Mutating a minibinder against retinol dehydrogenase 8

The surface this binder covers on retinol dehydrogenase 8 is mostly helical, a stretch of leucines, methionine and proline edged by polar and positively charged side chains. The binder, 88 residues long, lays its third helix along it, with support from the first two.

Target sequence: MIGPVESQSVAAMKGLFDTNFFGLVRLVREIFPDMKRRRRGHIVVMSSVLGLQGLIFNDIYSASKFAVEGFCESLALQALKFGVNISLIEPGPVVTEFERKLYEEAASMDLSAVDQETLDIFQGFYMAYSKDVFMVLGQSPDEVAEHTAKVIMVEKPPFRYQTNSLYTPMTTLKHADPTGNLPLNAFHQMVFQHDRLFKASLSLLKMLQWRKRRDVSYNKSP

Starting binder: MSADELGDLVAELYIEDLPPDQELTPELEKEIREASRRFMRRVFKVIKELDNAEDPDDPELIQAAIIRIAQLIYLWFVVQTLIQQRHQ

Backbone model:
Amino acid sequence: MIGPVESQSVAAMKGLFDTNFFGLVRLVREIFPDMKRRRRGHIVVMSSVLGLQGLIFNDIYSASKFAVEGFCESLALQALKFGVNISLIEPGPVVTEFERKLYEEAASMDLSAVDQETLDIFQGFYMAYSKDVFMVLGQSPDEVAEHTAKVIMVEKPPFRYQTNSLYTPMTTLKHADPTGNLPLNAFHQMVFQHDRLFKASLSLLKMLQWRKRRDVSYNKSP
Amino acid sequence: MSADELGDLVAELYIEDLPPDQELTPELEKEIREASRRFMRRVFKVIKELDNAEDPDDPELIQAAIIRIAQLIYLWFVVQTLIQQRHQ
């Protein structure tokens, strides 16, 4: 679910929460009492870096992942007493068929309630560049699964695991800044005040990615 | 073009887009330029390390370099945000 909040129904928002948050809660309610009784178990939860830091036009998705993060943090305090491990897997962009369909659906959504300035930002910036961000900086589902498998197999699993180190500076700085202003102001400068430099930097990253496309030695095209 | 020359160009582009109510003092210009030079030296170091790798065309090494440079770009914007706040 992406796009301006005024173009999305509360019913759809409740459906997203039922899937992303209450689905997890229902499963935990079924399995956690037994894990406590046995004093062993490992609950591995698919979260997101968007459960640690909101992103423009991902208001409801991010809210649902923040709820997952908060639930798991609270549960982990109790779980530790009972020798039960909880791990949050926190990927960034993942290149999937579902993500492609999501952007196709966003392109056809009813935006009639949205002011022009917001439309310019959503269509002219977010929709224009988000595909490049996924393709240049994102991970495949197989890469995320590989990282998740490592977390499952280690003797002392971490509570948090970011599968993509791209987001580590951002999430670290957010935790270090009690005002919360630094990530907001840095995003505003990068995206709105200095958008030419943002676009140039993305072009640089795309040029580096073209080295992978000189992959006659790697034998496959994208 | 050297890392310092590209850093100076990056600083000049950033300065062109400063908000109208931000005064450009010599002290502010110096901080912007120095941070931008350090940023570009770090970018050049990442590229040099990739180019000097045993297999510089390894897609995993290329992706790691992309991720590191993207981190450096974000951190440079954070540094510029902090510099600008101190000079407000």

All structures and binding outcomes here are computed from a modelled interface rather than measured. Each design is compared with its parent, the best design so far. Residues mentioned with numbers above 100 are the target's, and the rest are the binder's.

What do Pro59Phe and Tyr74Met do to binding? Prediction: they weaken it. Both sit in the third helix. Phe59 rests against Lys212 as the proline does, while Met74 keeps Met170 but trades Pro169 for Leu166. A flexible methionine may cover this patch less well than a broad ring, though the pairing leaves the cause open.

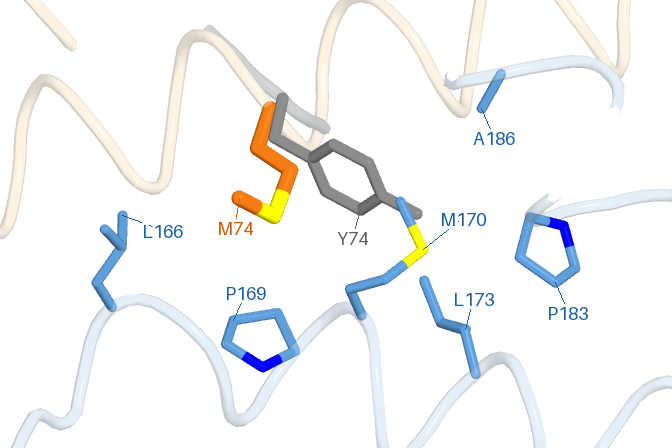
Tyr74Met near Leu166, Pro169 and Met170, with the old side chain gray, the new one orange and target residues blue. Only one of the repeated predictions is pictured each time, with dashes for its possible hydrogen bonds; the discussion ignores those that don't recur across predictions.

Does Gln84Asp improve binding to the target? Prediction: yes. Near the end of the third helix, both the glutamine and the aspartate hydrogen-bond to Gln189. The partner is the same, but a charged carboxylate may accept that bond more strongly than a neutral amide. This design becomes the parent.

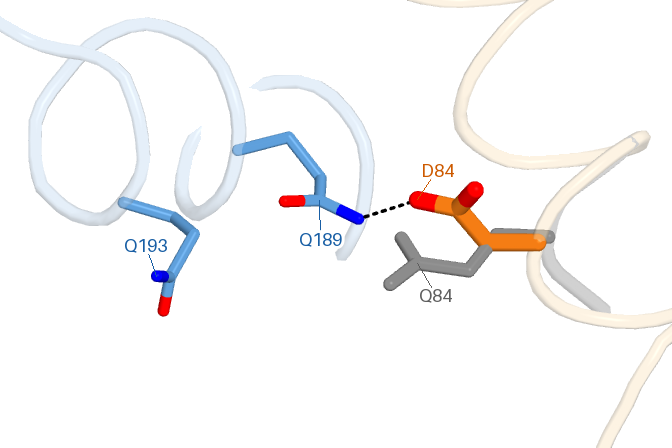
Gln84Asp with Gln189 and Gln193.

Leu18Pro with Phe77Met: keep or toss? Prediction: toss, as binding worsens greatly. In the loop after the first helix, Pro18 gains a backbone hydrogen bond to Gln193. In the third helix, Met77 retains the phenylalanine's contacts with Gln189, Met190 and His194 and adds Ala186, while Ile73 loses Leu205. These contacts hardly explain the drop; the missing ring or a stiffer loop could be responsible.

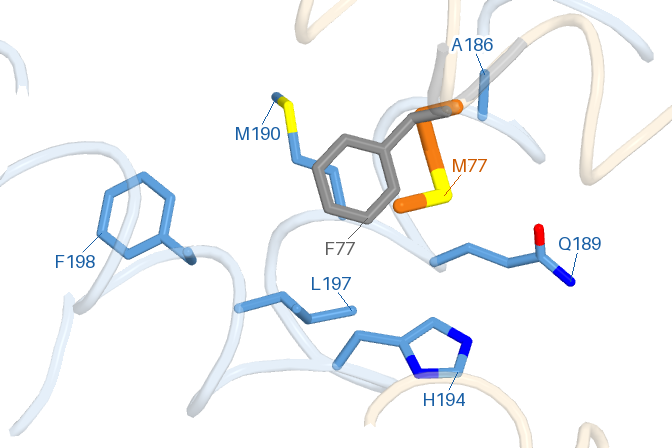
Phe77Met among Ala186, Gln189, Met190 and His194.

Does the variant with Leu50Glu and Phe77Asn enhance binding? Prediction: no, it reduces binding sharply. In the parent, Leu50 of the second helix leans on Arg211 and Phe77 lies against Met190 and its neighbors. Both nonpolar side chains become polar, which plausibly costs packing, but the variant cannot be placed reliably enough to read new contacts.

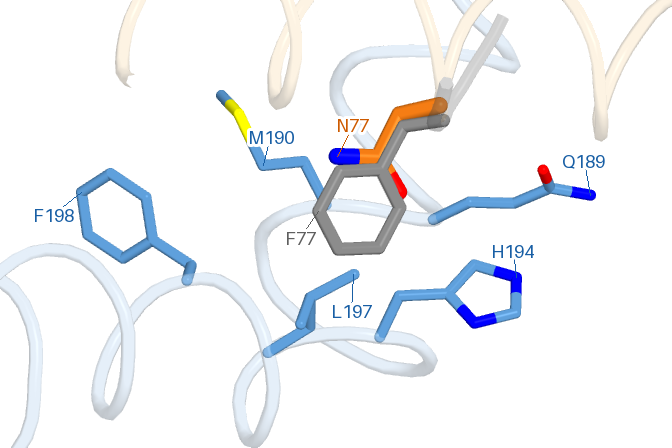
Phe77Asn with Gln189, Met190 and His194.

Put plainly, do Asp17Phe and Leu18Ile help or harm binding? Prediction: they harm it. At the end of the first helix, Asp17 forms a salt bridge with Arg196 and a backbone hydrogen bond to Gln193, whereas Phe17 merely lies against the arginine. Residue 18 only grazes the target either way, so the lost polar bonds are the likelier cause.

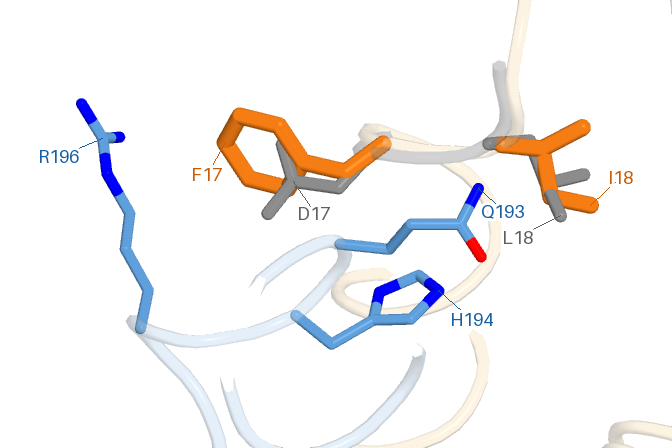
Asp17Phe and Leu18Ile near Gln193, His194 and Arg196.

What do Asp57Tyr and Ile73Val do to binding? Prediction: they strengthen it. Residue 57, in the loop before the third helix, only brushes Arg211 before and after. Within that helix, the smaller Val73 keeps Ser201 and gives up Leu205, while Gln63 gains packing against Lys212. The contacts offer no clear explanation, and neither mutation can take the credit alone. Both pass into the new parent.

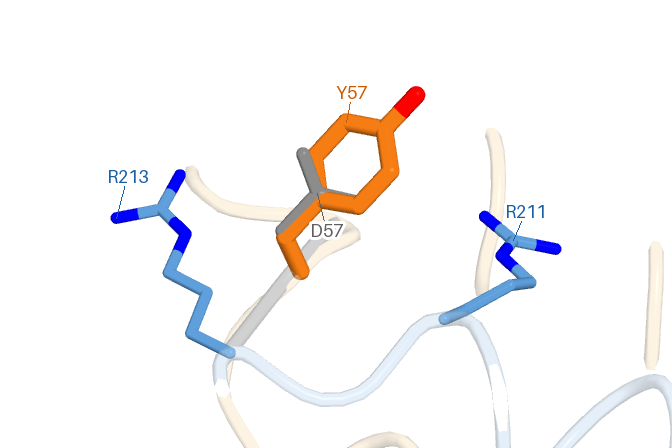
Asp57Tyr with Arg211 and Arg213.

Does Asp55Asn improve binding? Prediction: no, it is roughly neutral. This loop aspartate has no lasting target contact, and the asparagine just skims Asp215. Charge seems to matter little this far out, and the parent stays.

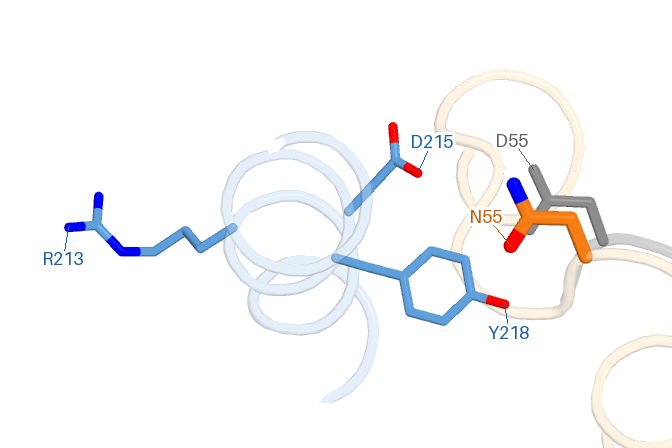
Asp55Asn near Arg213, Asp215 and Tyr218.

Glu12Asp with Asp84Glu: keep or toss? Prediction: either, since binding is about the same, so the parent stands. Residue 12, in the first helix, makes no consistent target contact in either form. Glu84 preserves the hydrogen bond to Gln189, which suggests that the carboxylate matters more than its reach.

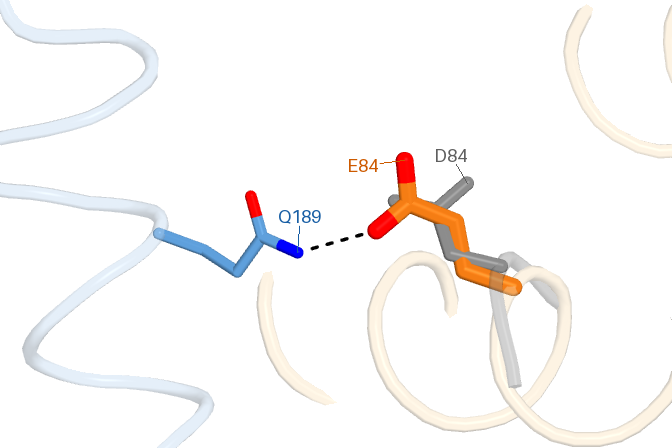
Asp84Glu with Gln189.

Does the variant with Gln71Asn and Leu75Ile enhance binding? Prediction: no, binding is essentially unaltered. Midway along the third helix, the shorter Asn71 still hydrogen-bonds to the backbone of Ser165 and touches Leu166 and Pro169. Ile75 meets Pro169 just as leucine does. Both appear to do the old jobs, and neither is adopted.

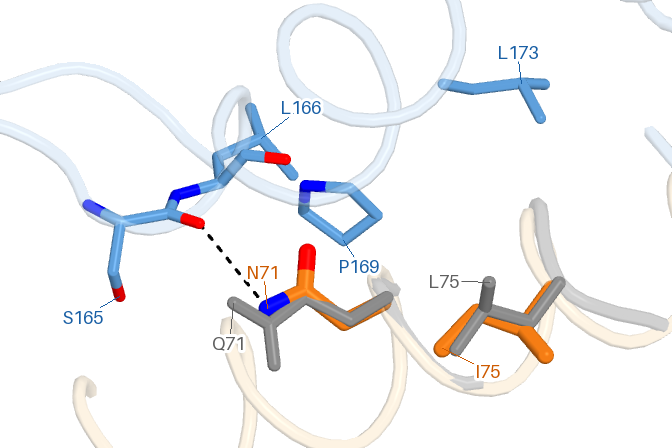
Gln71Asn and Leu75Ile with Ser165, Leu166 and Pro169.

Do Pro59Trp and Thr81Leu help or harm binding? Prediction: neither, really. Trp59 stays against Lys212, and this tolerance for a large ring hints that Tyr74Met was the costly half of the first design. Late in the third helix, Leu81 keeps Asn185 but exchanges Leu182 for Gln189. Asp84 loses its hydrogen bond and Leu82 its contact with Leu182, while Tyr74 gains Ala186, so the changes may offset one another. The parent is retained.

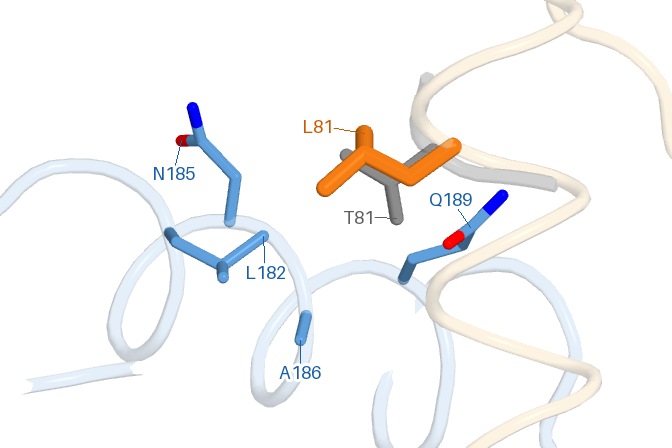
Thr81Leu among Leu182, Asn185 and Gln189.

What do Val43Asn and Leu82Lys do to binding? Prediction: they weaken it severely. In the parent, Val43 of the second helix only grazes Leu204, while Leu82 of the third sits against Leu182. The variant has no dependable bound arrangement. A charge facing a leucine could be the problem, as could a polar residue unsettling the binder's own fold.

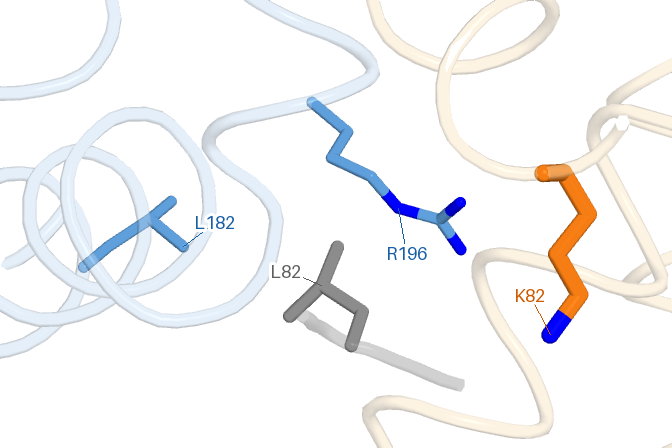
Leu82Lys, laid onto the parent's pose, with Leu182 and Arg196.

Do Tyr57Phe and Ile69Thr improve binding? Prediction: no, they make it worse. Phe57 drops a hydroxyl and remains at the fringe of Arg211. In the third helix, Thr69 still meets Leu205, now joined by Ala70. Threonine is a smaller, more polar partner for a leucine than isoleucine is, which makes it the more plausible culprit.

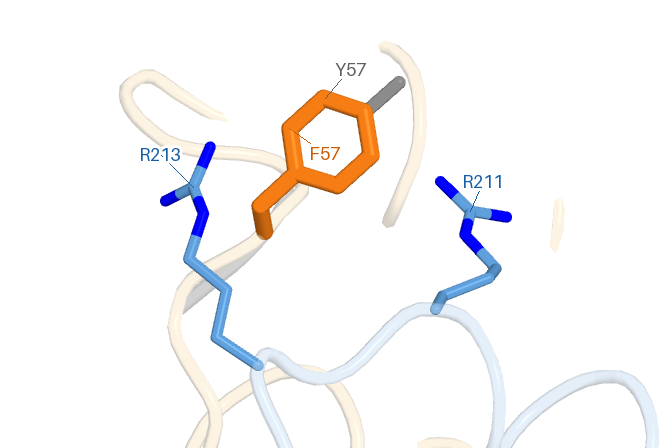
Tyr57Phe with Arg211 and Arg213.

Ile67Val: keep or toss? Prediction: either, as binding barely moves. This third-helix position packs against Leu166 with both side chains, so the extra carbon seems dispensable. The parent keeps its isoleucine.

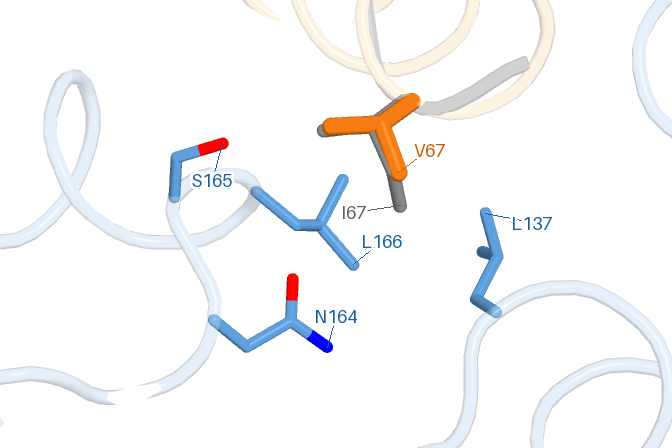
Ile67Val near Leu137 and Leu166.

Does the variant with Val78Phe and Leu82Ile enhance binding? Prediction: no, binding holds about level. In the third helix, Phe78 touches Leu173 and Leu182 as valine does, and Ile82 stays on Leu182. This leucine patch seems to accept different nonpolar shapes without rewarding bulk. Neither mutation is carried forward.

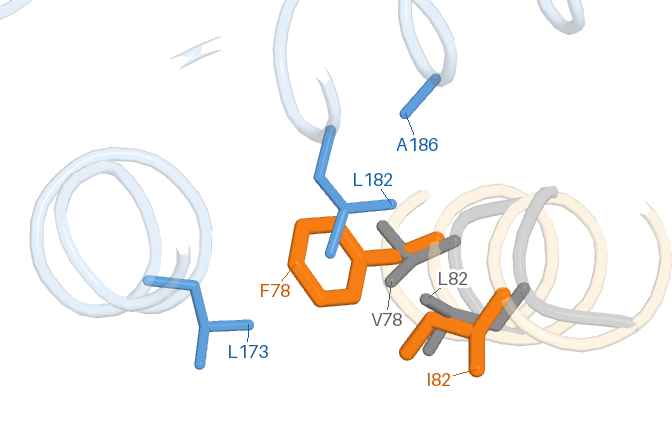
Val78Phe and Leu82Ile with Leu173, Leu182 and Ala186.

Does Phe77Lys help or harm binding? Prediction: it harms it greatly. The lysine keeps Gln189 and Met190, gives up packing on His194, and gains a salt bridge with Asp195 and a hydrogen bond to the backbone of Gln193. Meanwhile, the first helix shifts its contacts: Leu13 and Tyr14 lose Leu197, Tyr14 loses His194, and Asp17 sits near the like-charged Asp195. This single mutation suggests that new polar bonds cannot replace the ring, in line with both earlier losses involving Phe77.

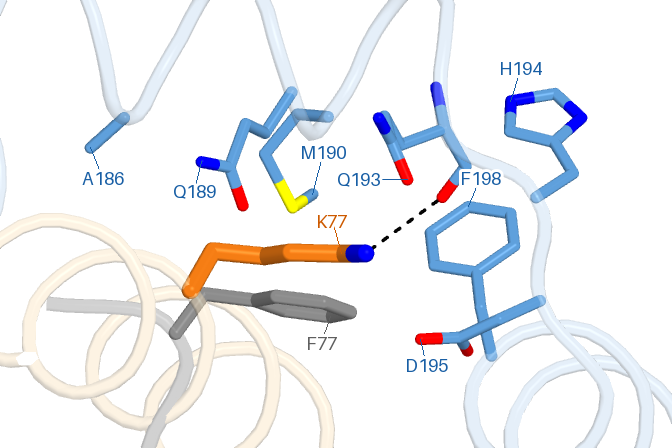
Phe77Lys among Gln189, Met190, Gln193, His194 and Asp195.

What do Ile62Leu and Tyr74Arg do to binding? Prediction: they weaken it drastically. In the parent's third helix, Ile62 lies against Arg211 and Lys212, and Tyr74 covers Pro169, Met170 and Leu173. The variant's placement is too uncertain to give contacts. Since leucine is a mild substitution, the charge introduced over that nonpolar patch is the stronger suspect.

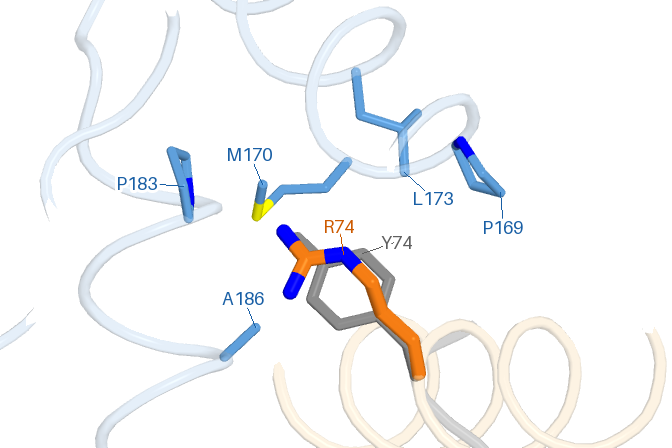
Tyr74Arg, laid onto the parent's pose, with Pro169, Met170 and Leu173.

Does Thr81Lys improve binding? Prediction: no, it makes binding worse. Lys81 keeps Asn185 and swaps Leu182 for Gln189, while the hydrogen bonds from Asp84 to Gln189 and from the Asp17 backbone to Gln193 disappear. The neutral design with Leu81 makes the same swap and also loses the Asp84 bond, so the positive charge or the additional lost bond may account for the difference.

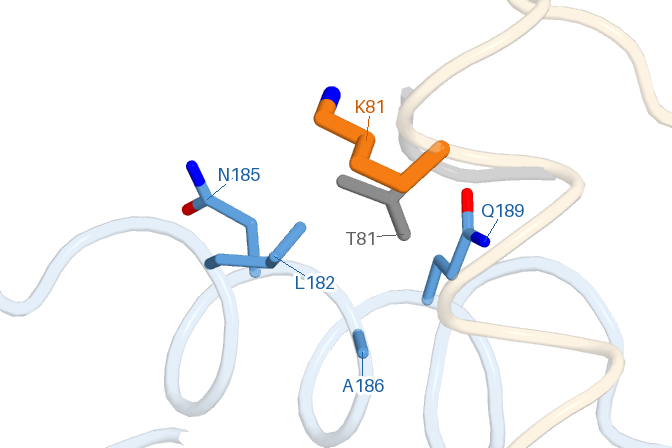
Thr81Lys among Leu182, Asn185 and Gln189.

Pro19Asp: keep or toss? Prediction: either, with binding much the same. In the loop after the first helix, both residues only skim Gln193, probably too lightly for their chemistry to count. The parent is unchanged.

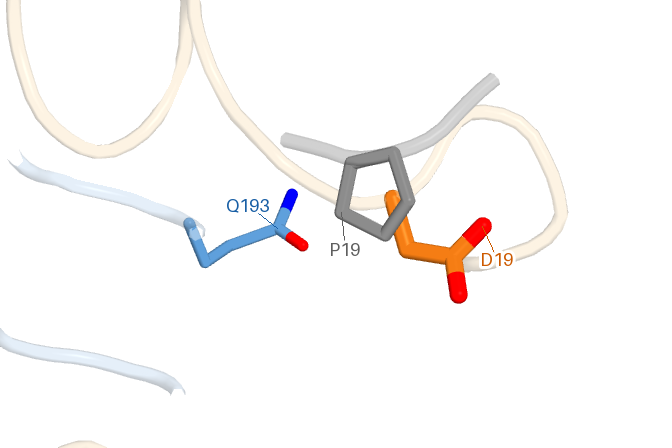
Pro19Asp with Gln193.

The best design overall carries Asp57Tyr, Ile73Val and Gln84Asp. It has a confidently modelled interface and is predicted to bind better than the starting binder.

Final binder: MSADELGDLVAELYIEDLPPDQELTPELEKEIREASRRFMRRVFKVIKELDNAEDPYDPELIQAAIIRIAQLVYLWFVVQTLIDQRHQ

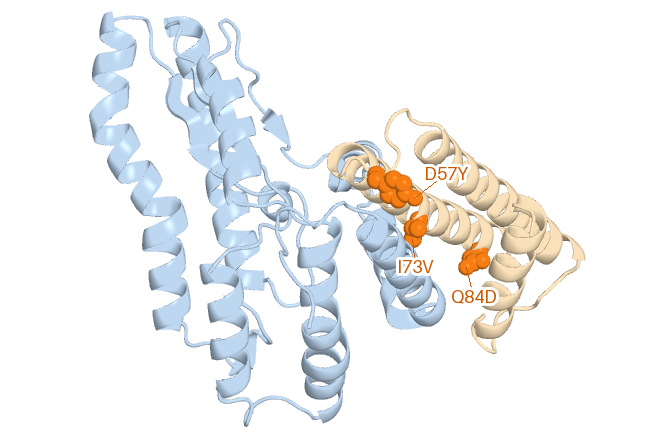
The final complex, with the target pale blue, the binder pale orange and the side chains that differ from the start as orange spheres.

The predictions favor a largely nonpolar face on the third helix, centered on two aromatic residues: Phe77 against Gln189, Met190 and His194, and Tyr74 over Pro169, Met170 and Leu173. The evidence is firmest for Phe77, the only one of the two mutated alone. Around them, positions 67, 75, 78 and 82 accept other hydrophobic side chains, while Ile69 is probably best left facing Leu205.

At the edges, the predictions favor a carboxylate at 84 for Gln189, Asp17 paired with Arg196, and an amide at 71 for the backbone of Ser165. Tyr57 and Val73 are favored as a pair, and loop positions 19 and 55 appear forgiving. The changes to avoid are removing either central ring and putting positive charge at 77 or 81, and probably at 74 or 82, even where it offers a new salt bridge.